A nanobody against the MGS-like domain of PurH

The starting design was a 112-residue nanobody modelled against the MGS-like domain of the bifunctional purine biosynthesis protein PurH from Clostridium acetobutylicum. It sat side-on, using its framework as well as CDR2 and CDR3. All structures and effects described here came from computation, and none was measured in an experiment.

Target sequence: MIKRALISVFNKNGILKLAKFLNEKGVEILSTGGTYKHLKENGIPVIEVSEVTGFDEILDGRVKTLHPKIHGGILAIRDNKEHMDTIKNKGITPIDMVVVNLYPFFDKVKENISFEEKVEFIDIGGPTMIRAAAKNFQDVVVLT

Starting nanobody sequence: EVQLVESGGGLVQAGGSLRLSCVASGITLSTNSLAWYRQPPGNERDWVATIRKKDLWYADSVKGRFTVSRDNAKNTLYLQMNSLEPEDTATYYCWDRTNAIWGQGTLVTVSS

In silico complex, binder last:
């Protein structure tokens, strides 16, 4: 059963419809950055990642989802009692669904922009969450 | 054992008011994400309202008529329902999203 979803998308097409559906099913939604603002402004119950982690976004947004309370929630094997006891004891809630689409890095590197601008389109958080969810595919749904 | 118990449902005429209560035992409701859902006869559960800390959210169908609140000292979630309509007829459930626990439900019937 999906009880908590993390939504962090570059392309917001269709995200309100998905978020409304998840909310109707009782799913708690985590989000950050522009996705969080978009969901909140449109009346979707949403929790900011920084509130869950207790750690503000830093380094111009380069670090926002790279935290044990996020990745522990994704990576805990639900049938493993030691894992589930560990995250419970540390105040980590399971994340059962990850909704991420990636920055259009390949499109951006083809543009006539500076090397520094191209580097800023290298997304770390999104791919890392996808890899964490893929590693725990038995317990975590991934949507891209 | 953790339990959520709803009460306050009943029969009311259209235009009337009811106040639903959801009392928690075995947990503390403090900063949890809490919600009310309702299931009309023969239909799926619909979201009604959510409270988390100071933030409140309402379904469009109940905005301006329903108010969700929490009394932490009494470990109780409330739903004040005003200007009730026959379409509000449903079994109302409280939901603790943080602990993934549903209440047993309380029936509200709004007669025309």
């Amino acid at each position: 059963m999906i009880k908590r979803a993390l939504i962090s998308v570059f392309n917001k097409n269709g995200i309100l419809k998905l978020a409304k559906f998840l909310n109707e099913k009782g799913v708690e939604i985590l989000s950050t950055g522009g996705t969080y603002k978009h969901l909140k402004e449109n009346g979707i119950p949403v929790i900011e990642v920084s509130e869950v982690t207790g750690f503000d976004e830093i380094l111009d947004g380069r670090v926002k989802t790279l935290h044990p309370k996020i990745h522990g929630g994704i990576l805990a094997i639900r049938d493993n009692k030691e894992h589930m006891d560990t995250i419970k004891n540390k105040g980590i809630t399971p994340i059962d669904m990850v909704v991420v689409n990636l920055y259009p890095f390949f499109d951006k590197v083809k543009e006539n922009i500076s090397f520094e601008e191209k580097v800023e389109f290298i997304d770390i958080g999104g791919p890392t969450m996808i890899r964490a969810a893929a590693k725990n595919f038995q317990d975590v749904v991934v949507l891209t | 054992e953790v339990q959520l118990v709803e009460s306050g449902g009943g029969l009311v005429q259209a235009g009337g008011s009811l106040r639903l209560s959801c009392v928690a035992s075995g947990i503390t409701l403090s900063t949890n994400s809490l919600a009310w859902y309702r299931q009309p006869p023969g239909n799926e559960r619909d979201w009604v309202a959510t409270i988390r800390k100071k933030d409140l959210w309402y379904a469009d169908s109940v905005k301006g008529r329903f108010t969700v609140s929490r009394d932490n000292a009494k470990n109780t979630l409330y739903l004040q329902m005003n200007s009730l309509e026959p379409e509000d007829t449903a079994t109302y459930y409280c939901w603790d999203r943080t602990n993934a626990i549903w209440g047993q439900g309380t029936l509200v019937t709004v007669s025309s």

Numbering runs sequentially along each chain and follows no antibody scheme. The nanobody's framework covered the end of a target helix. Its Tyr37 and Trp47 lay against the target's Asn23 and Glu24, with Tyr37 also reaching Gly26 and Trp47 reaching Pro45. Framework Glu44 paired with the target's Lys25, while framework Asp46 sat near the like charge of Glu24.

CDR2 followed the target loop from Gly43 to Ile47, with the nanobody's Thr50 and Trp57 resting on Pro45. Beside them, its Arg52 and Lys53 formed salt bridges with the target's Glu51, and its Asp55 with Lys40. In CDR3, Trp95 hydrogen-bonded to the backbone of the target's Gly26, Arg97 spanned Asn23 and Glu28, and Ala100 touched Lys3. Each design below carried one nanobody mutation and was compared with the reference, meaning the best design up to that point.

T50Y, in CDR2, gave a poorer predicted binder than the starting design. Thr50 had rested against the target's Pro45, and with tyrosine there the complex could not be modelled with confidence. A likely reading is that a large ring did not fit the space occupied by a short side chain. Threonine was kept.

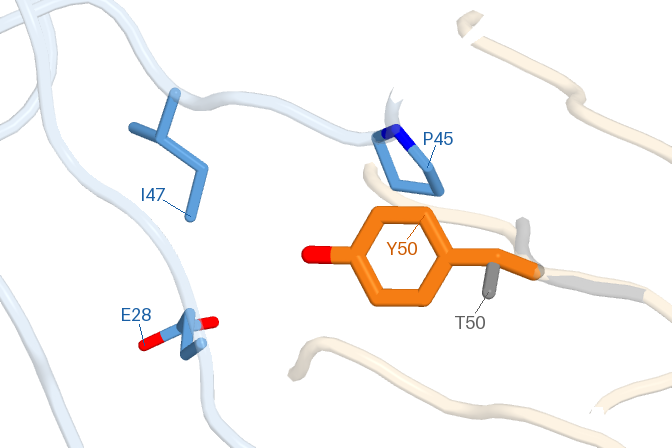
T50Y is shown near the target's Glu28, Pro45 and Ile47, with the old side chain in gray, the new one in orange and target residues in blue. Here and below, any dashes link polar atoms that lie close in one sampled model; the text follows the consensus of the predictions, so the two can differ.

A100G, in CDR3, left computed binding about where it was. The methyl group of Ala100 had leaned on the target's Lys3, whereas glycine made no consistent contact. That small touch apparently contributed little, and the reference stayed the same.

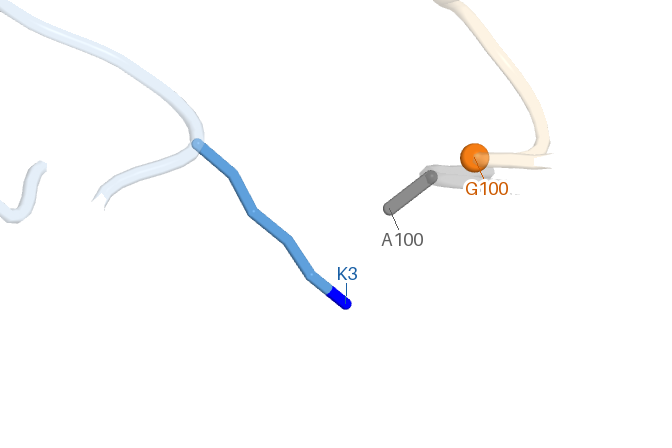
A100G is shown beside the target's Lys3.

With S33R, in CDR1, computed binding went down sharply. Ser33 had only grazed the target's Glu28. An arginine near a glutamate might be expected to form a salt bridge, but this design had no reliable binding mode. The long side chain may have lacked room, whatever the appeal of its charge, so serine remained.

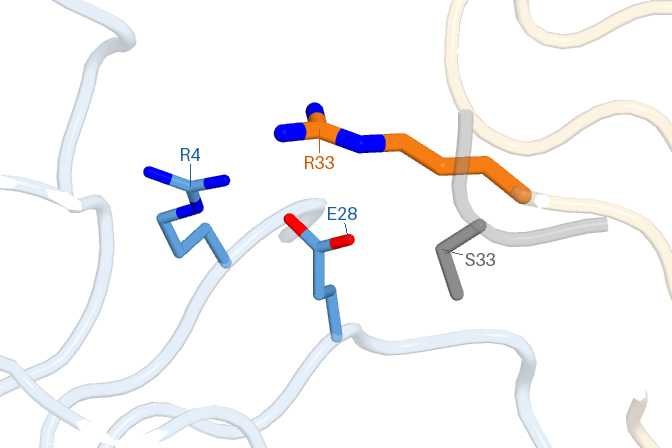
S33R is shown with the target's Arg4 and Glu28.

The CDR3 mutation T98I ranked about level with the reference and was not adopted. Thr98 had brushed the target's Glu28, and isoleucine brushed Lys3 instead, so the extra hydrophobic bulk found no real surface to cover. Elsewhere, the salt bridge from the nanobody's Asp55 to the target's Lys40 disappeared without an evident cost, which suggests that it was not essential.

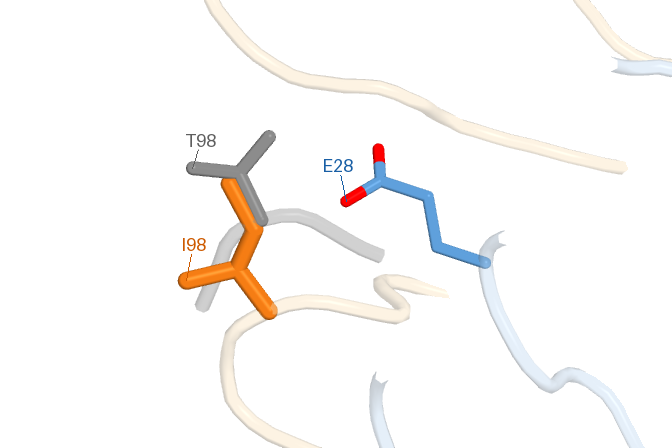
T98I is shown near the target's Glu28.

R97E, the neighbouring position, ranked far lower. Arg97 had hydrogen-bonded to the target's Asn23 and lain against Glu28, and the glutamate design could not be placed convincingly. The mutation shortened the side chain and would have brought a negative charge close to Glu28, either of which could have disturbed the site. It was discarded.

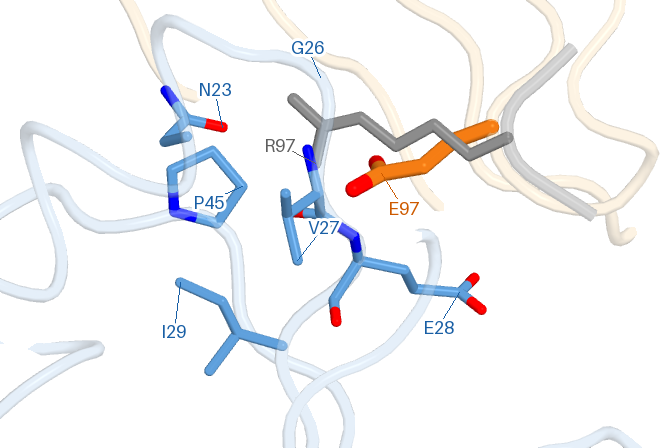
R97E is shown among the target's Asn23, Gly26, Val27 and Glu28.

K53R, in CDR2, made no appreciable difference to predicted binding. Arginine preserved the salt bridge that Lys53 had made with the target's Glu51 and added some packing against it, while the nanobody's Tyr37 lost touch with the target's Gly26. Either positive side chain seemed able to serve here, and lysine stayed.

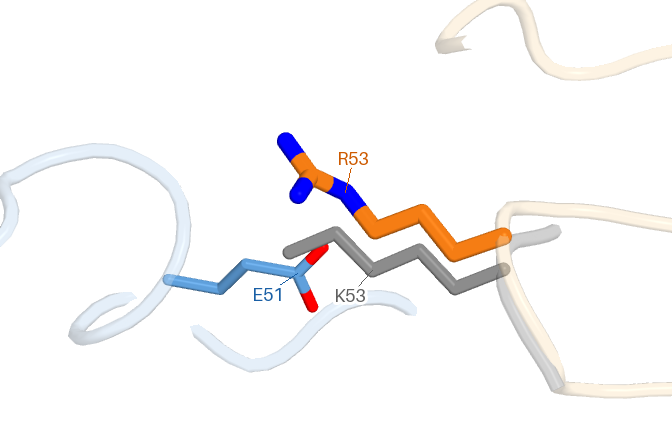
K53R is shown next to the target's Glu51.

Computed binding went up with R52Y, also in CDR2. Arg52 had lain on the target's Ile47 and formed a salt bridge with Glu51. Tyrosine gave up that charge pairing and packed against both residues. A flat, fairly rigid ring probably suited the hydrophobic Ile47 and the carbon stem of Glu51 better than a flexible charged chain did, particularly with the nanobody's Lys53 available to pair with the acid. This design became the reference.

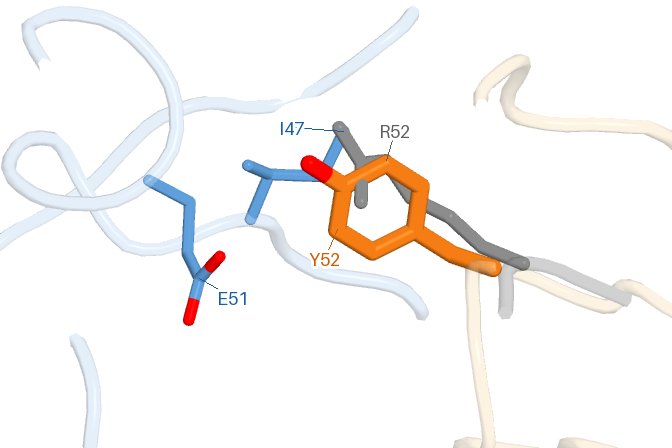
R52Y is shown against the target's Ile47 and Glu51.

W57I, made on that new reference, was a much poorer predicted binder. Trp57 of CDR2 had spread across the target's Gly43, Ile44 and Pro45 and hydrogen-bonded to the backbone of Ile44. With isoleucine, no dependable complex emerged. Isoleucine is hydrophobic too, but it has neither the broad face of an indole nor its NH donor, and those losses plausibly explain the result. Tryptophan was retained.

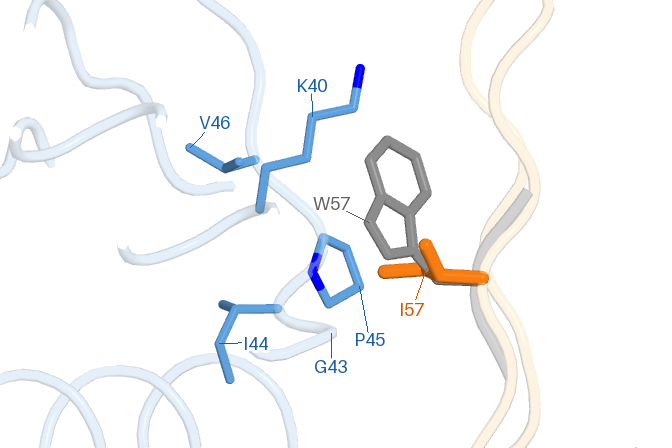
W57I is shown with the variant laid onto the earlier design's pose, beside the target's Gly43, Ile44 and Pro45.

T98V neither raised nor lowered computed binding noticeably. Valine has nearly the shape of threonine without the hydroxyl, and the faint touch on the target's Glu28 gave way to no lasting contact at all. The hydroxyl therefore seemed to be doing little, and the reference was unchanged.

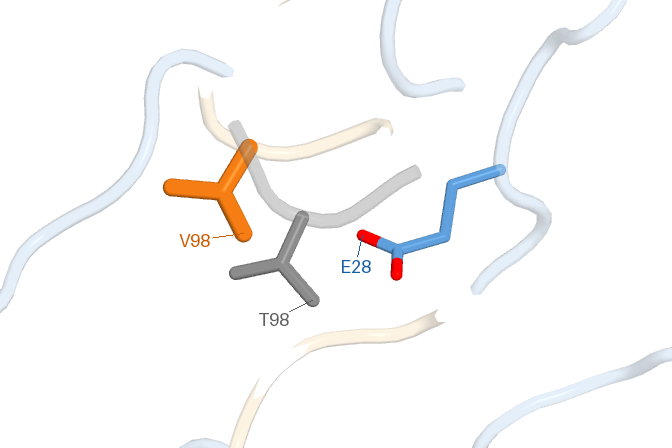
T98V is shown near the target's Glu28.

W57V ranked far below the reference and was set aside. As with isoleucine, the model had no trustworthy arrangement of the two proteins. Valine is smaller still, and presumably could neither cover the target's Gly43 to Pro45 stretch nor replace the hydrogen bond from tryptophan to its backbone.

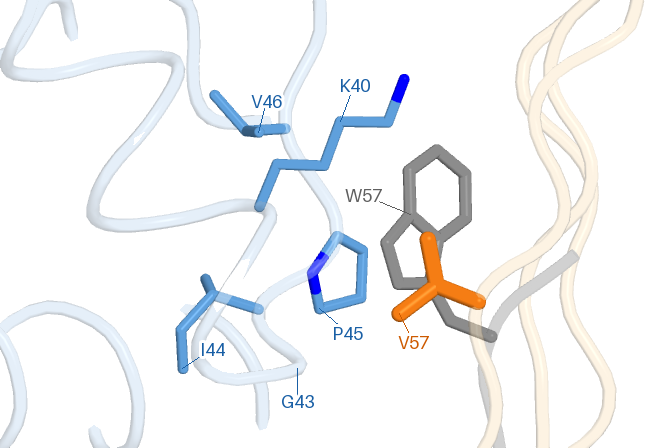
W57V is shown by the target's loop at Gly43, Ile44 and Pro45.

R97Y gave a better predicted binder. In the current reference, Arg97 hydrogen-bonded to the target's Asn23 and to the backbone of Val27, and lay against Glu28. Tyrosine kept the bond to Asn23 and lost the one to Val27, but its ring extended over Gly26, Val27 and Glu28. Glycine has no side chain and so leaves the backbone open to a flat ring, and this wider packing was the probable source of the gain. The design, now carrying both R52Y and R97Y, became the reference.

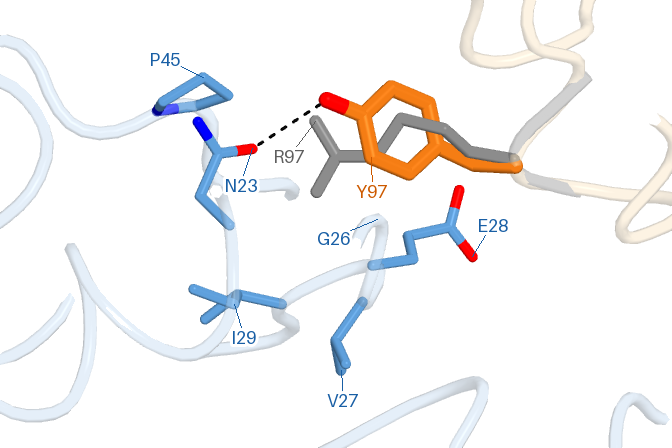
R97Y is shown with the target's Asn23, Gly26, Val27 and Glu28.

Y97F ranked about the same as this reference. Phenylalanine covered the target's Gly26, Val27 and Glu28 as tyrosine had, but without a hydroxyl it made no hydrogen bond to Asn23. The comparison pointed to the ring as the useful part of the residue, with the hydrogen bond adding little. Tyrosine was carried forward.

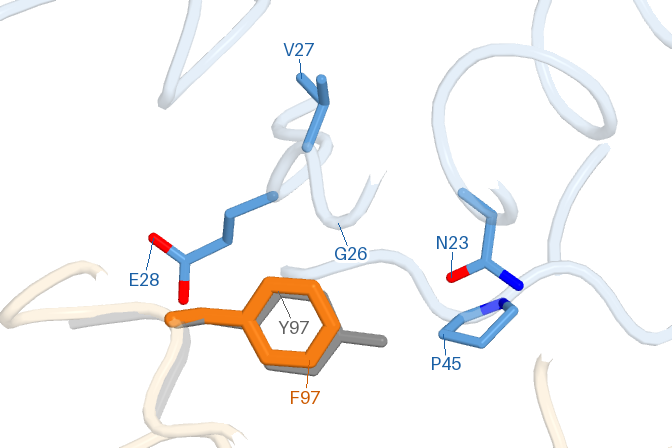
Y97F is shown with the target's Asn23, Gly26, Val27 and Glu28.

Computed binding fell steeply with T50I. A larger hydrophobic group might seem a natural partner for the target's Pro45, on which Thr50 rested, yet the design had no well-defined position on the target. Both isoleucine and the earlier tyrosine were bigger than threonine, consistent with a tight space, although the loss of threonine's particular hydroxyl could also have mattered. The contacts could not separate these explanations, and Thr50 stayed.

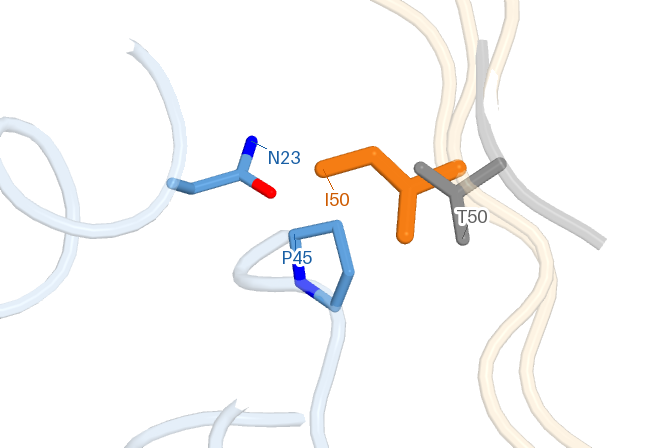
T50I is shown with the variant laid onto the earlier design's pose, near the target's Asn23 and Pro45.

W57D ranked much lower. By now Trp57 covered the target's Val46 as well as Gly43, Ile44 and Pro45, still with its hydrogen bond to the Ile44 backbone. The aspartate design yielded no credible complex and was dropped. A short, charged side chain would be a poor match for this largely nonpolar loop, and a carboxylate cannot donate a hydrogen bond as the indole can.

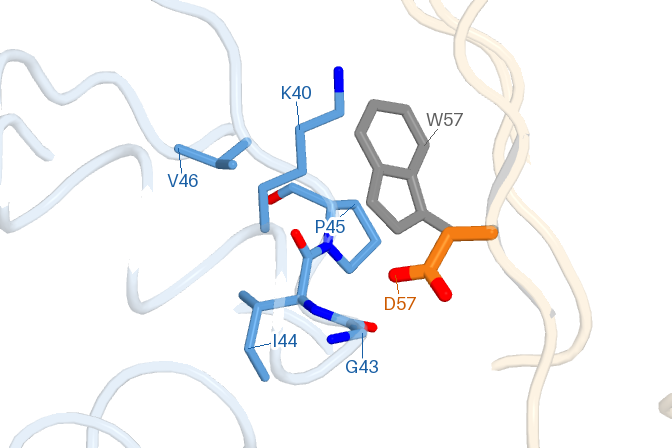
W57D is shown with the variant laid onto the earlier design's pose, beside the target's Lys40 and Gly43 to Val46.

Predicted binding held steady with Y52F. Phenylalanine lay on the target's Ile47 and Glu51 just as tyrosine had. As at nanobody position 97, the hydroxyl appeared dispensable, supporting the idea that the earlier gain came from the aromatic ring. The reference kept Tyr52.

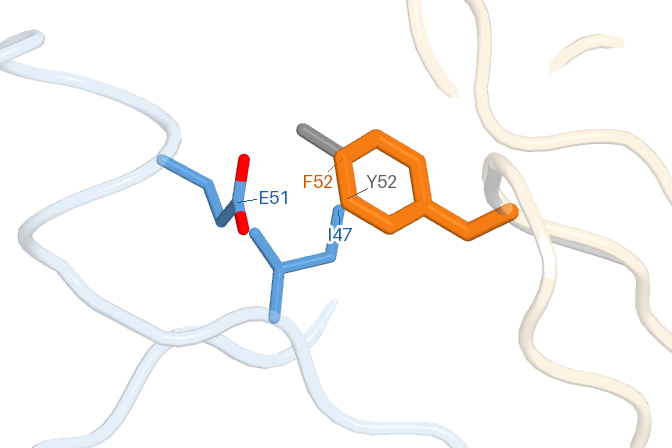
Y52F is shown against the target's Ile47 and Glu51.

T98S produced no real shift in rank and was not kept. Serine skimmed the target's Glu28 much as threonine had. With isoleucine, valine and serine all tolerated, this CDR3 position looked peripheral to the interface.

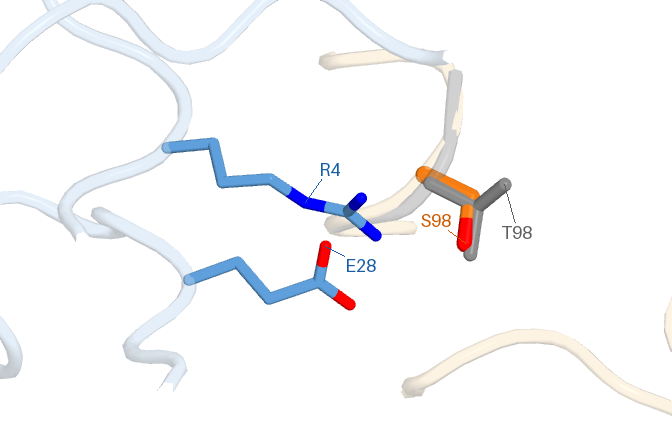
T98S is shown near the target's Arg4 and Glu28.

With W57E, computed binding went down a long way, and the mutation was rejected. Glutamate reaches further than aspartate, but again the nanobody could not be positioned with any certainty. Hydrophobic and acidic replacements had now fared alike, so the simplest inference was that what they all lacked mattered most: the indole's coverage of the target's Gly43 to Val46 and its backbone hydrogen bond.

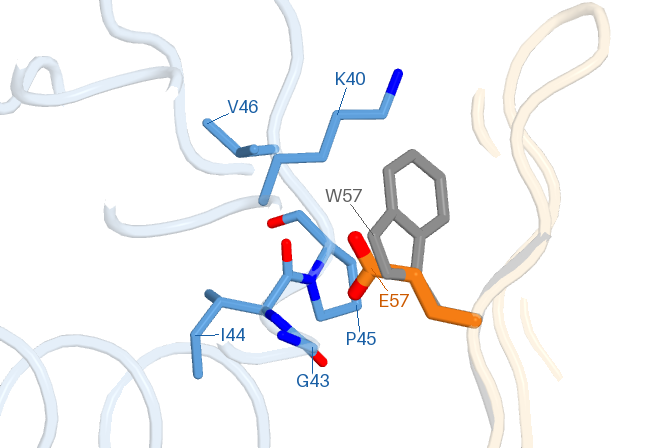
W57E is shown with the variant laid onto the earlier design's pose, beside the target's Lys40 and Gly43 to Val46.

N99E, in CDR3, was about as good a predicted binder as the reference. Neither asparagine nor glutamate made sustained contact with the target, which probably explains why the added charge was tolerated. A hydrogen bond appeared elsewhere, between the nanobody's Ser33 and the target's Glu28, but brought no clear benefit. Asn99 was left in place.

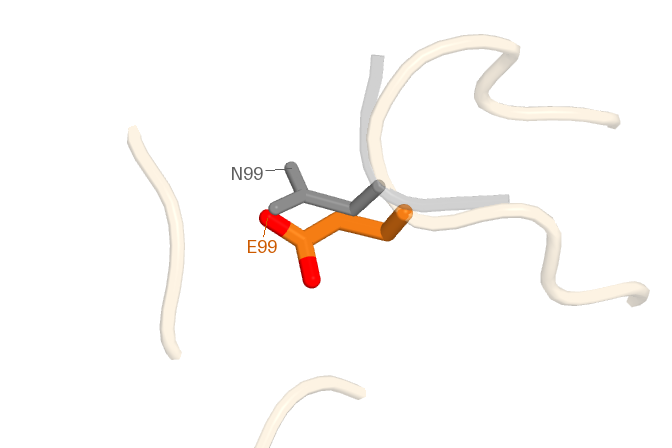
N99E is shown with no target residue close enough to be drawn.

The best design overall carried R52Y and R97Y. It ranked far higher than the starting design, although its predicted interface was only moderately confident.

Final nanobody sequence: EVQLVESGGGLVQAGGSLRLSCVASGITLSTNSLAWYRQPPGNERDWVATIYKKDLWYADSVKGRFTVSRDNAKNTLYLQMNSLEPEDTATYYCWDYTNAIWGQGTLVTVSS

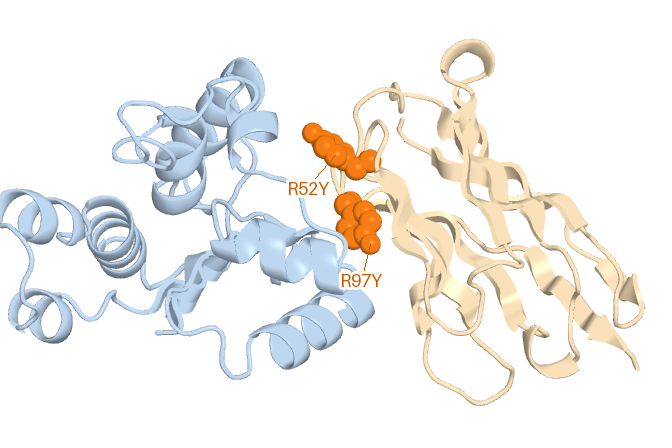
The whole final complex is shown with the target in pale blue, the nanobody in pale orange and the side chains that differ from the start as orange spheres.

For this target, the predictions favored broad aromatic side chains laid over exposed loop backbone and nonpolar surface. Nanobody position 52 was best served by a ring on the target's Ile47 and Glu51, and position 97 by a ring over Gly26 to Glu28, with tyrosine and phenylalanine about equal at both. Position 57 called for tryptophan across the target's Gly43 to Val46, and position 50 for the compact threonine against Pro45. Position 53 could pair with the target's Glu51 through lysine or arginine. The nanobody's Tyr37, Trp47 and Trp95 completed the modelled interface around the target's Asn23 to Gly26, but were never mutated, so their importance remained untested.

The changes to avoid, on these predictions, were smaller aliphatic or acidic residues at nanobody position 57, bulkier ones at 50, arginine at 33 and glutamate at 97. Positions 98 to 100 tolerated the mutations tried but offered no gain. In general, the models rewarded a ring that covered the surface well more than they rewarded an extra hydrogen bond or salt bridge.